How does a small protein hold on to a surface where oily side chains lie among charged ones? The site considered here, on a bacterial polymerase nucleotidyl transferase domain-containing protein, mixes leucine, phenylalanine, tryptophan and proline with acids and bases. Covering the nonpolar groups pays, but stripping water from a charge is costly unless a partner takes its place.

The target sequence is: MSSVLQRRKAQQAELIALGRQFAERAKAALGAVTVWVYGSVARGDFNVWSDVDVLLVAARLPEDPLERFRLLIHLAPPGVEPKGYTEAEFRRFLQQRKAQVLAMLRPRILLVDDLHLEAQLSKAMDARP

The starting binder, a three-helix miniprotein of 63 residues, is: MLEKIFEVFKEIPEKMPEEKSPKYILARKLYKSYEKLKGTSDFPEFLKESSADIAEFLKDITI

A model of the two together, with the target as the first chain:
């Protein structure tokens, strides 16, 4: 593996580690969670300035979008851009095959899956034309 | 509603370089302008000029 590829792999691992830190904080604050990295870090086309896009699913989150966002950014380490759905919302989005959600998570990196959502997401991805 | 939105903008960390998250960069910029202009005669025009950016931010965090 070239030294450029080794540095890229190390950089990606550091960014993923920020996502794991968010996941640990979310789990401590919210209990059972499912967390993915998505966006440029998941695709591998990040640069040194890229945010780590992270999707959190939890049983309960504030219904108000501003309060939800406030909670999520409080949990996020620097460089992590969080987004969150409740388990009910996420399962509904998969049932409806919501294109925005499926596109966002292709590709994705699973960090934790307490809610057992990865299999359901994978099934929804495979059902697409 | 406006005060709550700008409280959220204040709370976004300023530790990222300007090119990282365009929406976070924009939110921090809007907070700085809000803080400078609130209570001044320029505030109504600031709100008018900022309304599209605020709406876009809210849309982005909702989906």
């Amino acid at each position: 593996m070239s030294s450029v590829l080794q540095r890229r792999k190390a950089q990606q691992a550091e960014l993923i580690a920020l996502g794991r830190q968010f996941a640990e904080r979310a789990k401590a604050a919210l209990g059972a969670v499912t967390v993915w990295v998505y966006g440029s870090v998941a695709r591998g086309d990040f640069n040194v300035w890229s945010d780590v896009d992270v999707l959190l699913v939890a049983a309960r989150l504030p219904e108000d979008p501003l309060e939800r966002f406030r909670l999520l950014i409080h949990l996020a380490p620097p460089g992590v851009e969080p987004k969150g759905y409740t388990e009910a919302e996420f399962r509904r989005f998969l049932q409806q095959r919501k294109a925005q959600v499926l596109a966002m998570l292709r590709p994705r990196i699973l960090l934790v899956d307490d809610l057992h959502l990865e299999a359901q997401l994978s099934k929804a991805m495979d059902a697409r034309p | 509603m406006l005060e709550k939105i700008f409280e959220v903008f204040k709370e976004i960390p300023e530790k990222m370089p300007e090119e990282k998250s365009p929406k976070y960069i924009l939110a921090r910029k809007l907070y700085k302008s809000y803080e400078k202009l609130k209570g001044t005669s320029d505030f109504p025009e600031f709100l008018k000029e900022s309304s599209a950016d605020i709406a876009e931010f809210l849309k982005d965090i909702t989906i």

Every structure and effect on binding below is a computed, presumably sensible guess, and none is measured. Each round mutates the current lead, the best binder so far, beginning with this one.

Q: Round 1 tries E7R + F57W. Binder Glu7 forms a salt bridge with target Arg70, and binder Phe57 rests on target Phe69. What follows?

A: The pair is expected to hurt badly and is dropped. The binder can no longer be placed with confidence. Arginine may repel target Arg70, or tryptophan may be too bulky, but the two effects cannot be separated.

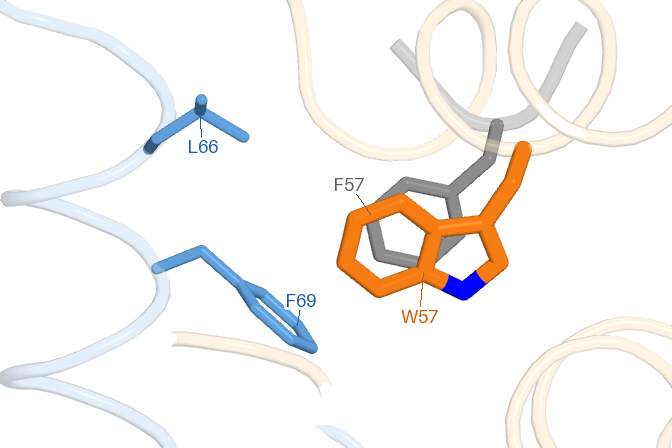
F57W is shown beside target Leu66 and Phe69, with the old side chain gray, the new one orange and target residues blue. These views use one predicted model apiece and draw its polar contacts as dashes; the text goes by what most predictions agree on, which may be fewer bonds.

Q: Round 2 makes E7S + I12H + K15L + Y24F. The old residues meet target Arg70, Phe69, Pro78, and Phe69 with Glu81, respectively. How does the variant fare?

A: These mutations are expected to hurt severely, so the current lead stands. No reliable pose emerges. Losing a salt bridge while putting polar histidine against target Phe69 is a plausible cause.

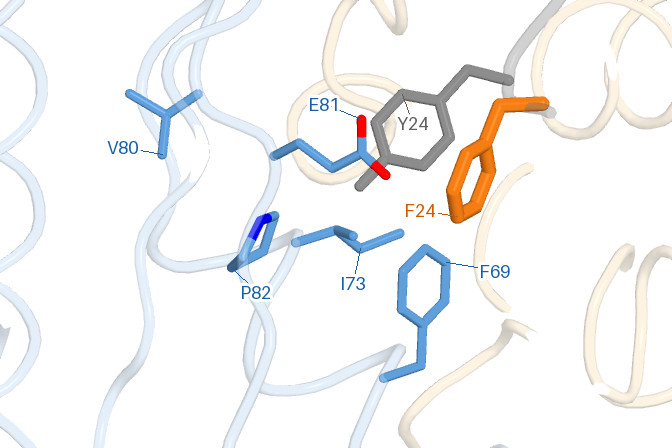
Y24F is overlaid on the earlier design's pose near target Phe69, Ile73 and Glu81.

Q: Round 3 combines I12M + Y24W + L58I + I61V. Together, the original side chains cover target Pro65, Leu66, Phe69 and Glu81. What does reshaping them do?

A: It is expected to hurt a great deal, and nothing is kept. The binding arrangement becomes uncertain. All the replacements are hydrophobic, which suggests that shape matters as well as oiliness.

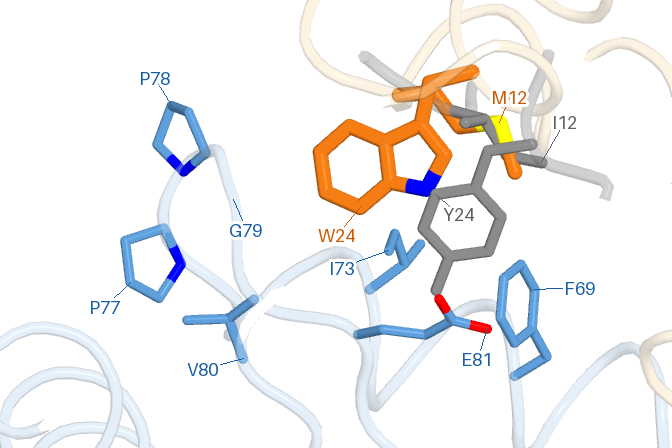
Y24W and I12M appear with target Phe69, Ile73, Pro78 and Glu81.

Q: Round 4 tests L58N alone. Leu58, on the binder's third helix, lies against target Leu66. What is the effect?

A: This single mutation is expected to hurt greatly and is discarded. No trustworthy complex is predicted. Asparagine is near leucine in size, so its polarity probably disrupts nonpolar packing, either at the interface or within the binder.

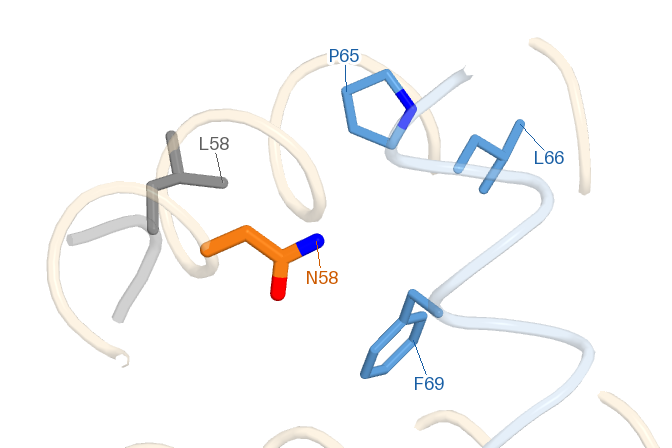
L58N is drawn with target Pro65, Leu66 and Phe69.

Q: Round 5 brings I5L + E19S + K23L + Y24F. Binder Ile5 touches target Leu66, and binder Glu19 leans on target Trp49. On the binder's second helix, Lys23 grazes target Glu81, while Tyr24 meets target Phe69 and Glu81. Better or worse?

A: The set is expected to help and becomes the current lead. Binder Ser19 trades the tryptophan contact for a hydrogen bond to target Asp51, the other replacements keep their partners, and binder Met16 gains target Ala76 and Pro77. Replacing an acid with a hydroxyl near an aspartate may explain the gain, though no mutation is isolated.

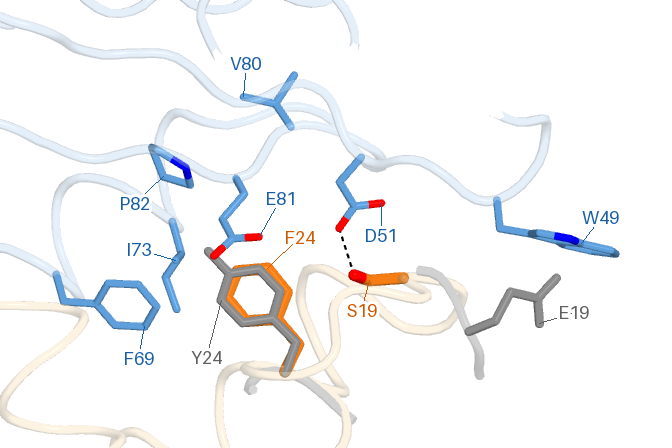
Y24F and E19S are shown with target Trp49, Asp51, Phe69 and Glu81.

Q: Round 6 tries K4A + V8I + D60N + I63R. Binder Lys4 pairs with target Asp64 and Glu67, and binder Val8 covers target Leu66, Phe69 and Arg70. Binder Asp60 has a backbone hydrogen bond to target Lys83, and binder Ile63 touches target Tyr85, Phe93 and Lys98. What happens?

A: The combination is expected to hurt and is set aside. Binder Ile8 keeps its partners, but Ala4 loses the salt bridges and Asn60 only brushes target Lys83. Binder Arg63 makes backbone hydrogen bonds to target Lys83 and Tyr85 while bringing positive charge near that lysine. Poorer charge matching seems likely.

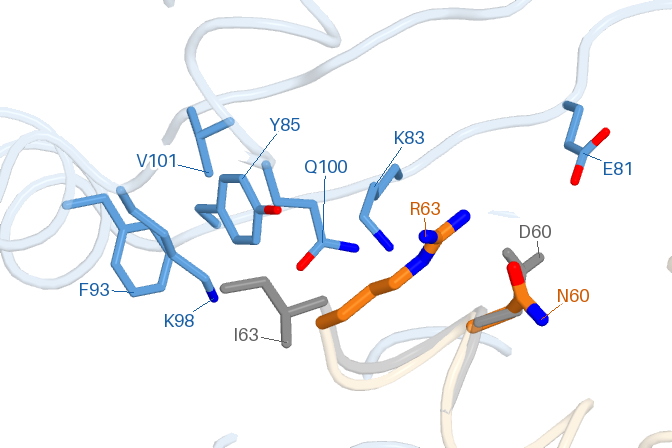
I63R and D60N appear near target Glu81, Lys83 and Tyr85.

Q: Round 7 makes K4L + L23E + L58M + I63M. Binder Lys4 bridges to target Asp64 and Glu67, and binder Leu23 skims target Glu81. Binder Leu58 touches target Leu66, and binder Ile63 meets target Tyr85, Phe93 and Lys98. How does this compare?

A: It is expected to hurt sharply, leaving the current lead in place. Binder Met58 adds target Pro65, and binder Met63 gains backbone hydrogen bonds. However, binder Leu4 retains only target Leu66, and binder Glu23 sits near the like-charged target Glu81. Lost attraction and new repulsion probably outweigh the additions.

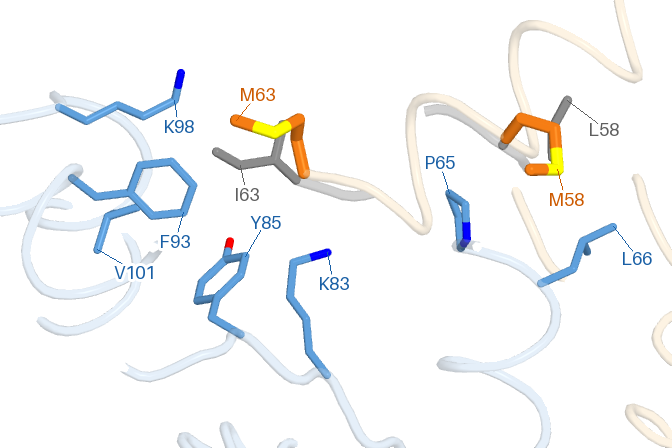
I63M and L58M are drawn with target Pro65, Leu66, Lys83 and Phe93.

Q: Round 8 tests E11I + M16Q + S21N. Binder Glu11 forms a salt bridge with target Arg70. In the binder's loop, Met16 lies along target Ala76 to Pro78, and Ser21 hydrogen-bonds to target Glu81. What is the result?

A: The trio is expected to hurt and is not retained. Binder Gln16 hydrogen-bonds to the target backbone at Pro77, Gly79 and Val80, and binder Asn21 preserves serine's bond. Binder Ile11 still touches target Arg70 but cannot pair with its charge, a loss the new bonds may not repay.

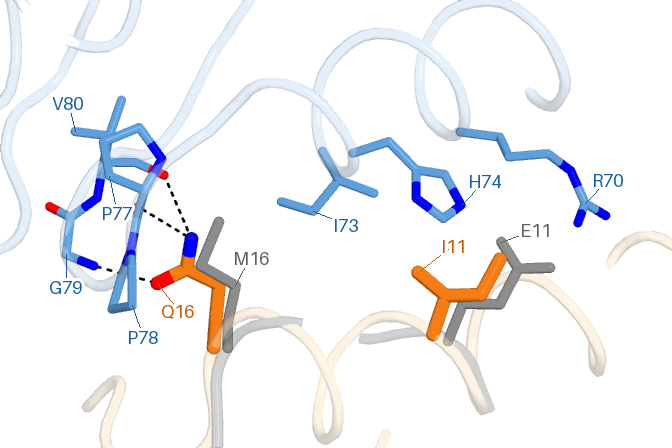
M16Q and E11I are shown with target Arg70, Pro77, Gly79 and Val80.

Q: Round 9 pairs I12T + T62A. Binder Ile12 sits on target Phe69, while binder Thr62 scarcely reaches target Pro65. What do the smaller residues do?

A: They are expected to hurt heavily and are dropped. Without a dependable pose, the cause is conjecture, but threonine's hydroxyl may suit target Phe69 poorly.

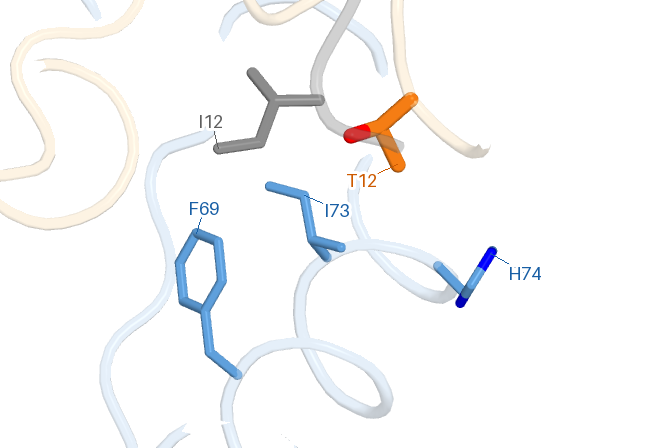
I12T appears beside target Phe69, Ile73 and His74.

Q: Round 10 introduces M16W + I61Y. Binder Met16 contacts target Ala76 to Pro78, and binder Ile61 nestles among target Pro65, Leu66 and Phe69. How do these rings fare?

A: Together they are expected to hurt badly, so neither stays. The predicted placement is unreliable. Either ring could crowd its surroundings, and tyrosine also brings a hydroxyl to a nonpolar patch.

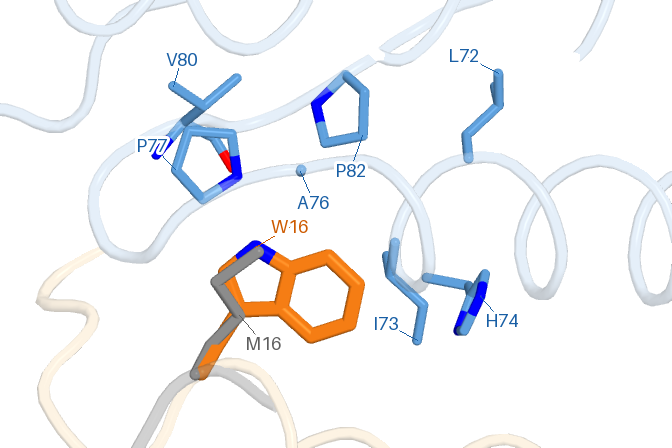
M16W is overlaid on the earlier design's pose near target Ile73, Ala76 and Pro77.

Q: Round 11 tries E7Q + L23V + I61L + I63V. Binder Glu7 and Leu23 lightly touch target Arg70 and Glu81, respectively. Binder Ile61 covers target Pro65, Leu66 and Phe69, and binder Ile63 meets target Tyr85, Phe93 and Lys98. Which way does it go?

A: The mutations are expected to hurt, and the current lead remains. Binder Gln7 and Leu61 keep their partners, Val23 loses contact, and Val63 exchanges the target's aromatic rings for its Gln100 and a backbone bond to its Lys83. Binder Met16 shifts along the target loop. Small packing losses may add up, but the contacts reveal no clear culprit.

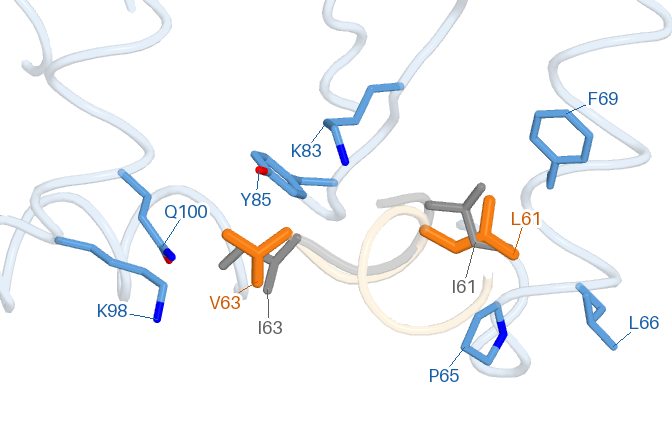
I63V and I61L are drawn with target Leu66, Phe69, Lys83 and Lys98.

Q: Round 12 makes E11K + I12V + F57L. Binder Glu11 pairs with target Arg70, while binder Ile12 and Phe57 both touch target Phe69. What follows?

A: This set is expected to hurt severely and is rejected. No convincing pose is found. Reversing the charge opposite target Arg70 is a reasonable suspect, although the individual effects are unresolved.

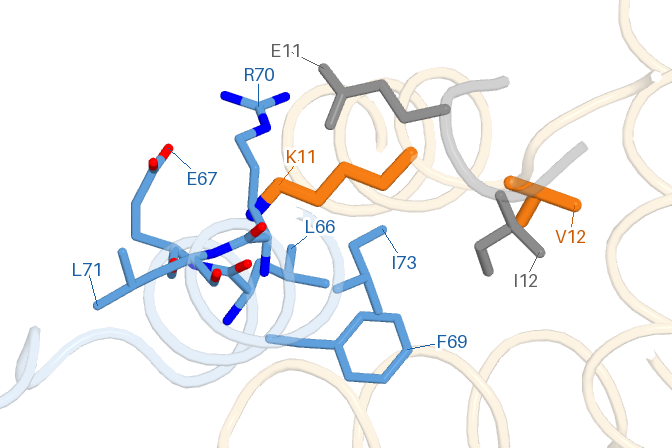
E11K and I12V are overlaid on the earlier design's pose near target Phe69 and Arg70.

Q: Round 13 combines P13A + K20R + T62S. Binder Pro13 has no lasting target contact, binder Lys20 lies on target Trp49, and binder Thr62 grazes target Pro65. What is the effect?

A: The three are expected to help and join the current lead. Binder Arg20 stays on the tryptophan, and binder Ser62 makes a backbone hydrogen bond to target Lys83. Binder Lys15 now bonds to the backbone of target Ile73 and His74, despite nearing target Arg25, while binder Val8 and Met16 lose some packing. Arginine may stack better on the ring, and removing proline may relax the binder's first helix.

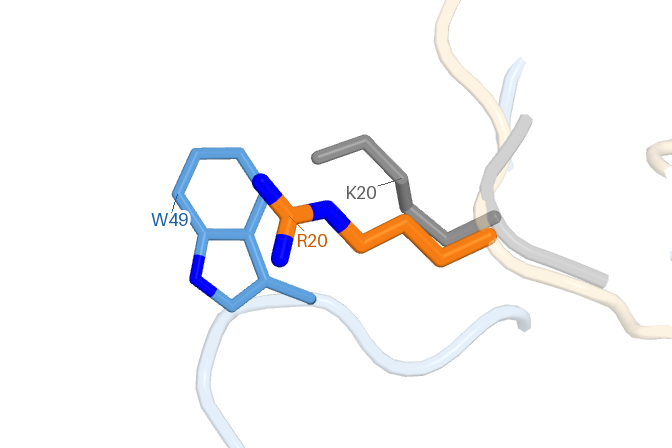
K20R is shown beside target Trp49.

Q: Round 14 tests M16F + I63Q. Binder Met16 now touches target Ala76 and Pro78, and binder Ile63 touches target Tyr85, Glu89 and Phe93. Better or worse?

A: The pair is expected to help, and both carry forward. Binder Phe16 settles against target Ile73 and Pro78. Binder Gln63 gives up packing for a backbone hydrogen bond to target Lys83, as binder Asp60 loses its own. A phenyl ring may fit the nonpolar surface well, but either mutation could supply the gain.

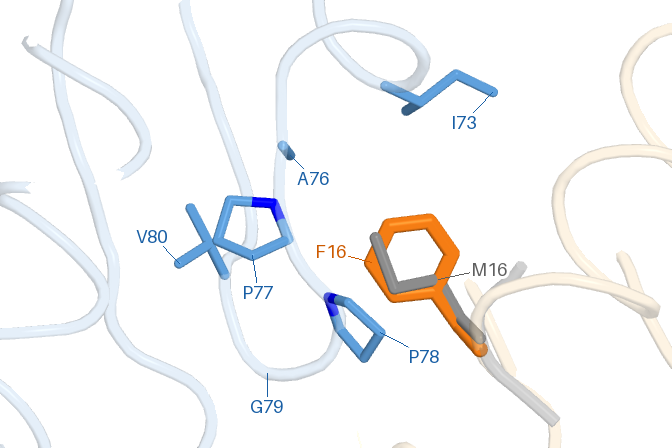
M16F appears with target Ile73, Ala76 and Pro78.

Q: Round 15 makes L2I, at a first-helix binder position with no consistent target contact. What happens?

A: Binding is expected to stay about the same, so the current lead keeps leucine. Isoleucine also finds no partner, which probably explains the indifference.

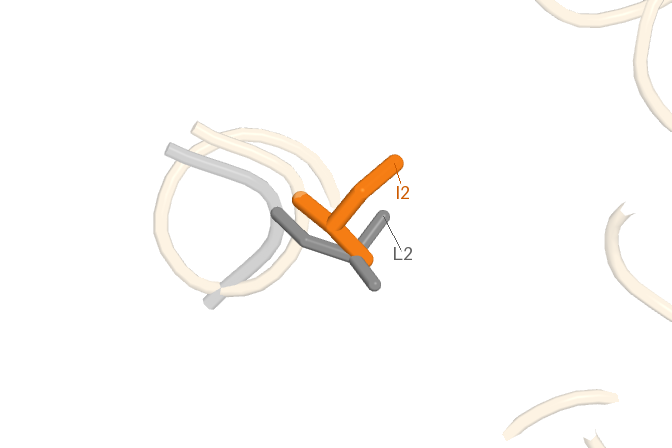
L2I is shown with no target residue close enough to draw.

Q: Round 16 tries I12V alone. Binder Ile12 now contacts target Phe69 and Ile73. What does trimming it do?

A: The mutation is expected to help and is adopted. Binder Val12 keeps target Phe69 and releases target Ile73, while binder Val8 regains the phenylalanine. A smaller, still nonpolar side chain may let the helix seat better. This points toward the other mutations in round 12, although the surrounding sequence has since changed.

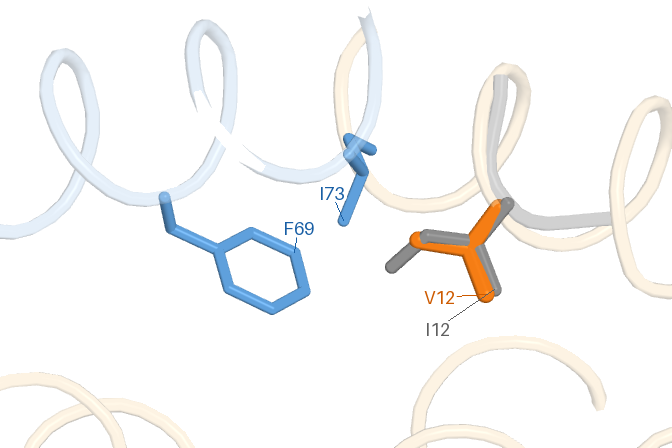
I12V is drawn beside target Phe69 and Ile73.

Q: Round 17 pairs K29N + S33E on the binder's second helix, where neither old residue steadily touches the target. What is the result?

A: The pair is expected to be roughly neutral and is left out. Neither replacement engages the target, so the charge change presumably matters little.

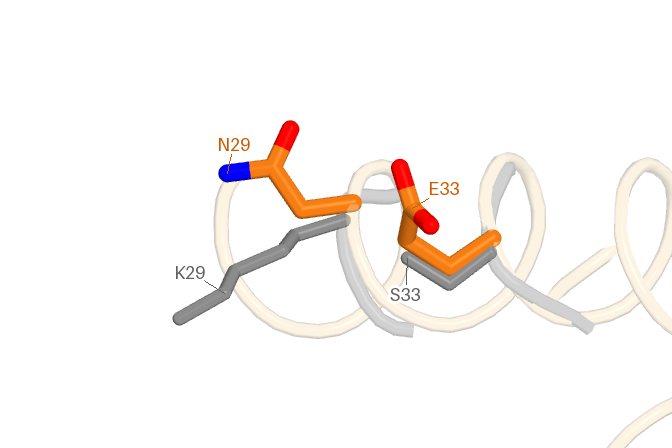
K29N and S33E are shown with no target residue close enough to draw.

The best design comes from round 16 and carries I5L + I12V + P13A + M16F + E19S + K20R + K23L + Y24F + T62S + I63Q. Together these are expected to help greatly relative to the start, and the interface is confidently predicted.

Its sequence is: MLEKLFEVFKEVAEKFPESRSPLFILARKLYKSYEKLKGTSDFPEFLKESSADIAEFLKDISQ

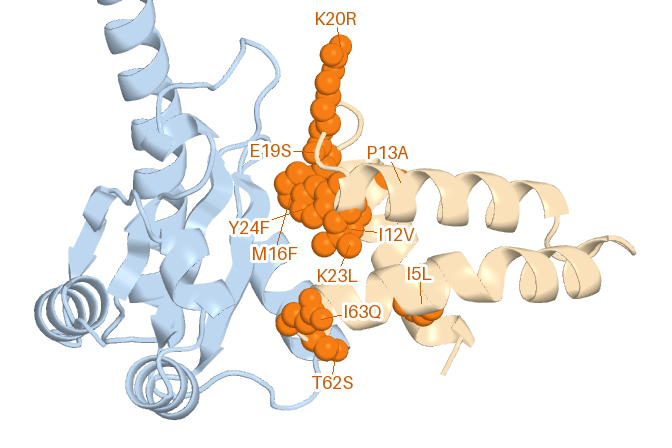
The final complex shows the target in pale blue and the binder in pale orange, with side chains that differ from the start as orange spheres.

The predictions favor a closely fitted nonpolar center, with binder Leu5, Val8, Val12, Phe24, Phe57 and Ile61 covering the patch around target Leu66 and Phe69, and binder Phe16 extending it to target Ile73 and Pro78. Single mutations support valine over isoleucine at binder position 12 and leucine over asparagine at 58, even though Leu58 is not among the final contacts. The other preferences are inferred from grouped mutations and modelled contacts.

Around that center, the predictions favor matched polar partners: lysine at binder position 4 for target Glu67, and acids at 7 and 11 for target Arg70. In the binder's loop, serines at 19 and 21 serve target Asp51 and Glu81, and arginine at 20 lies on target Trp49. The binder's end offers backbone hydrogen bonds to target Lys83 and Tyr85. Variants tend to fare worse when they remove or reverse the paired charges, add an acid near target Glu81, put polar groups in the oily center, or reshape several central side chains at once.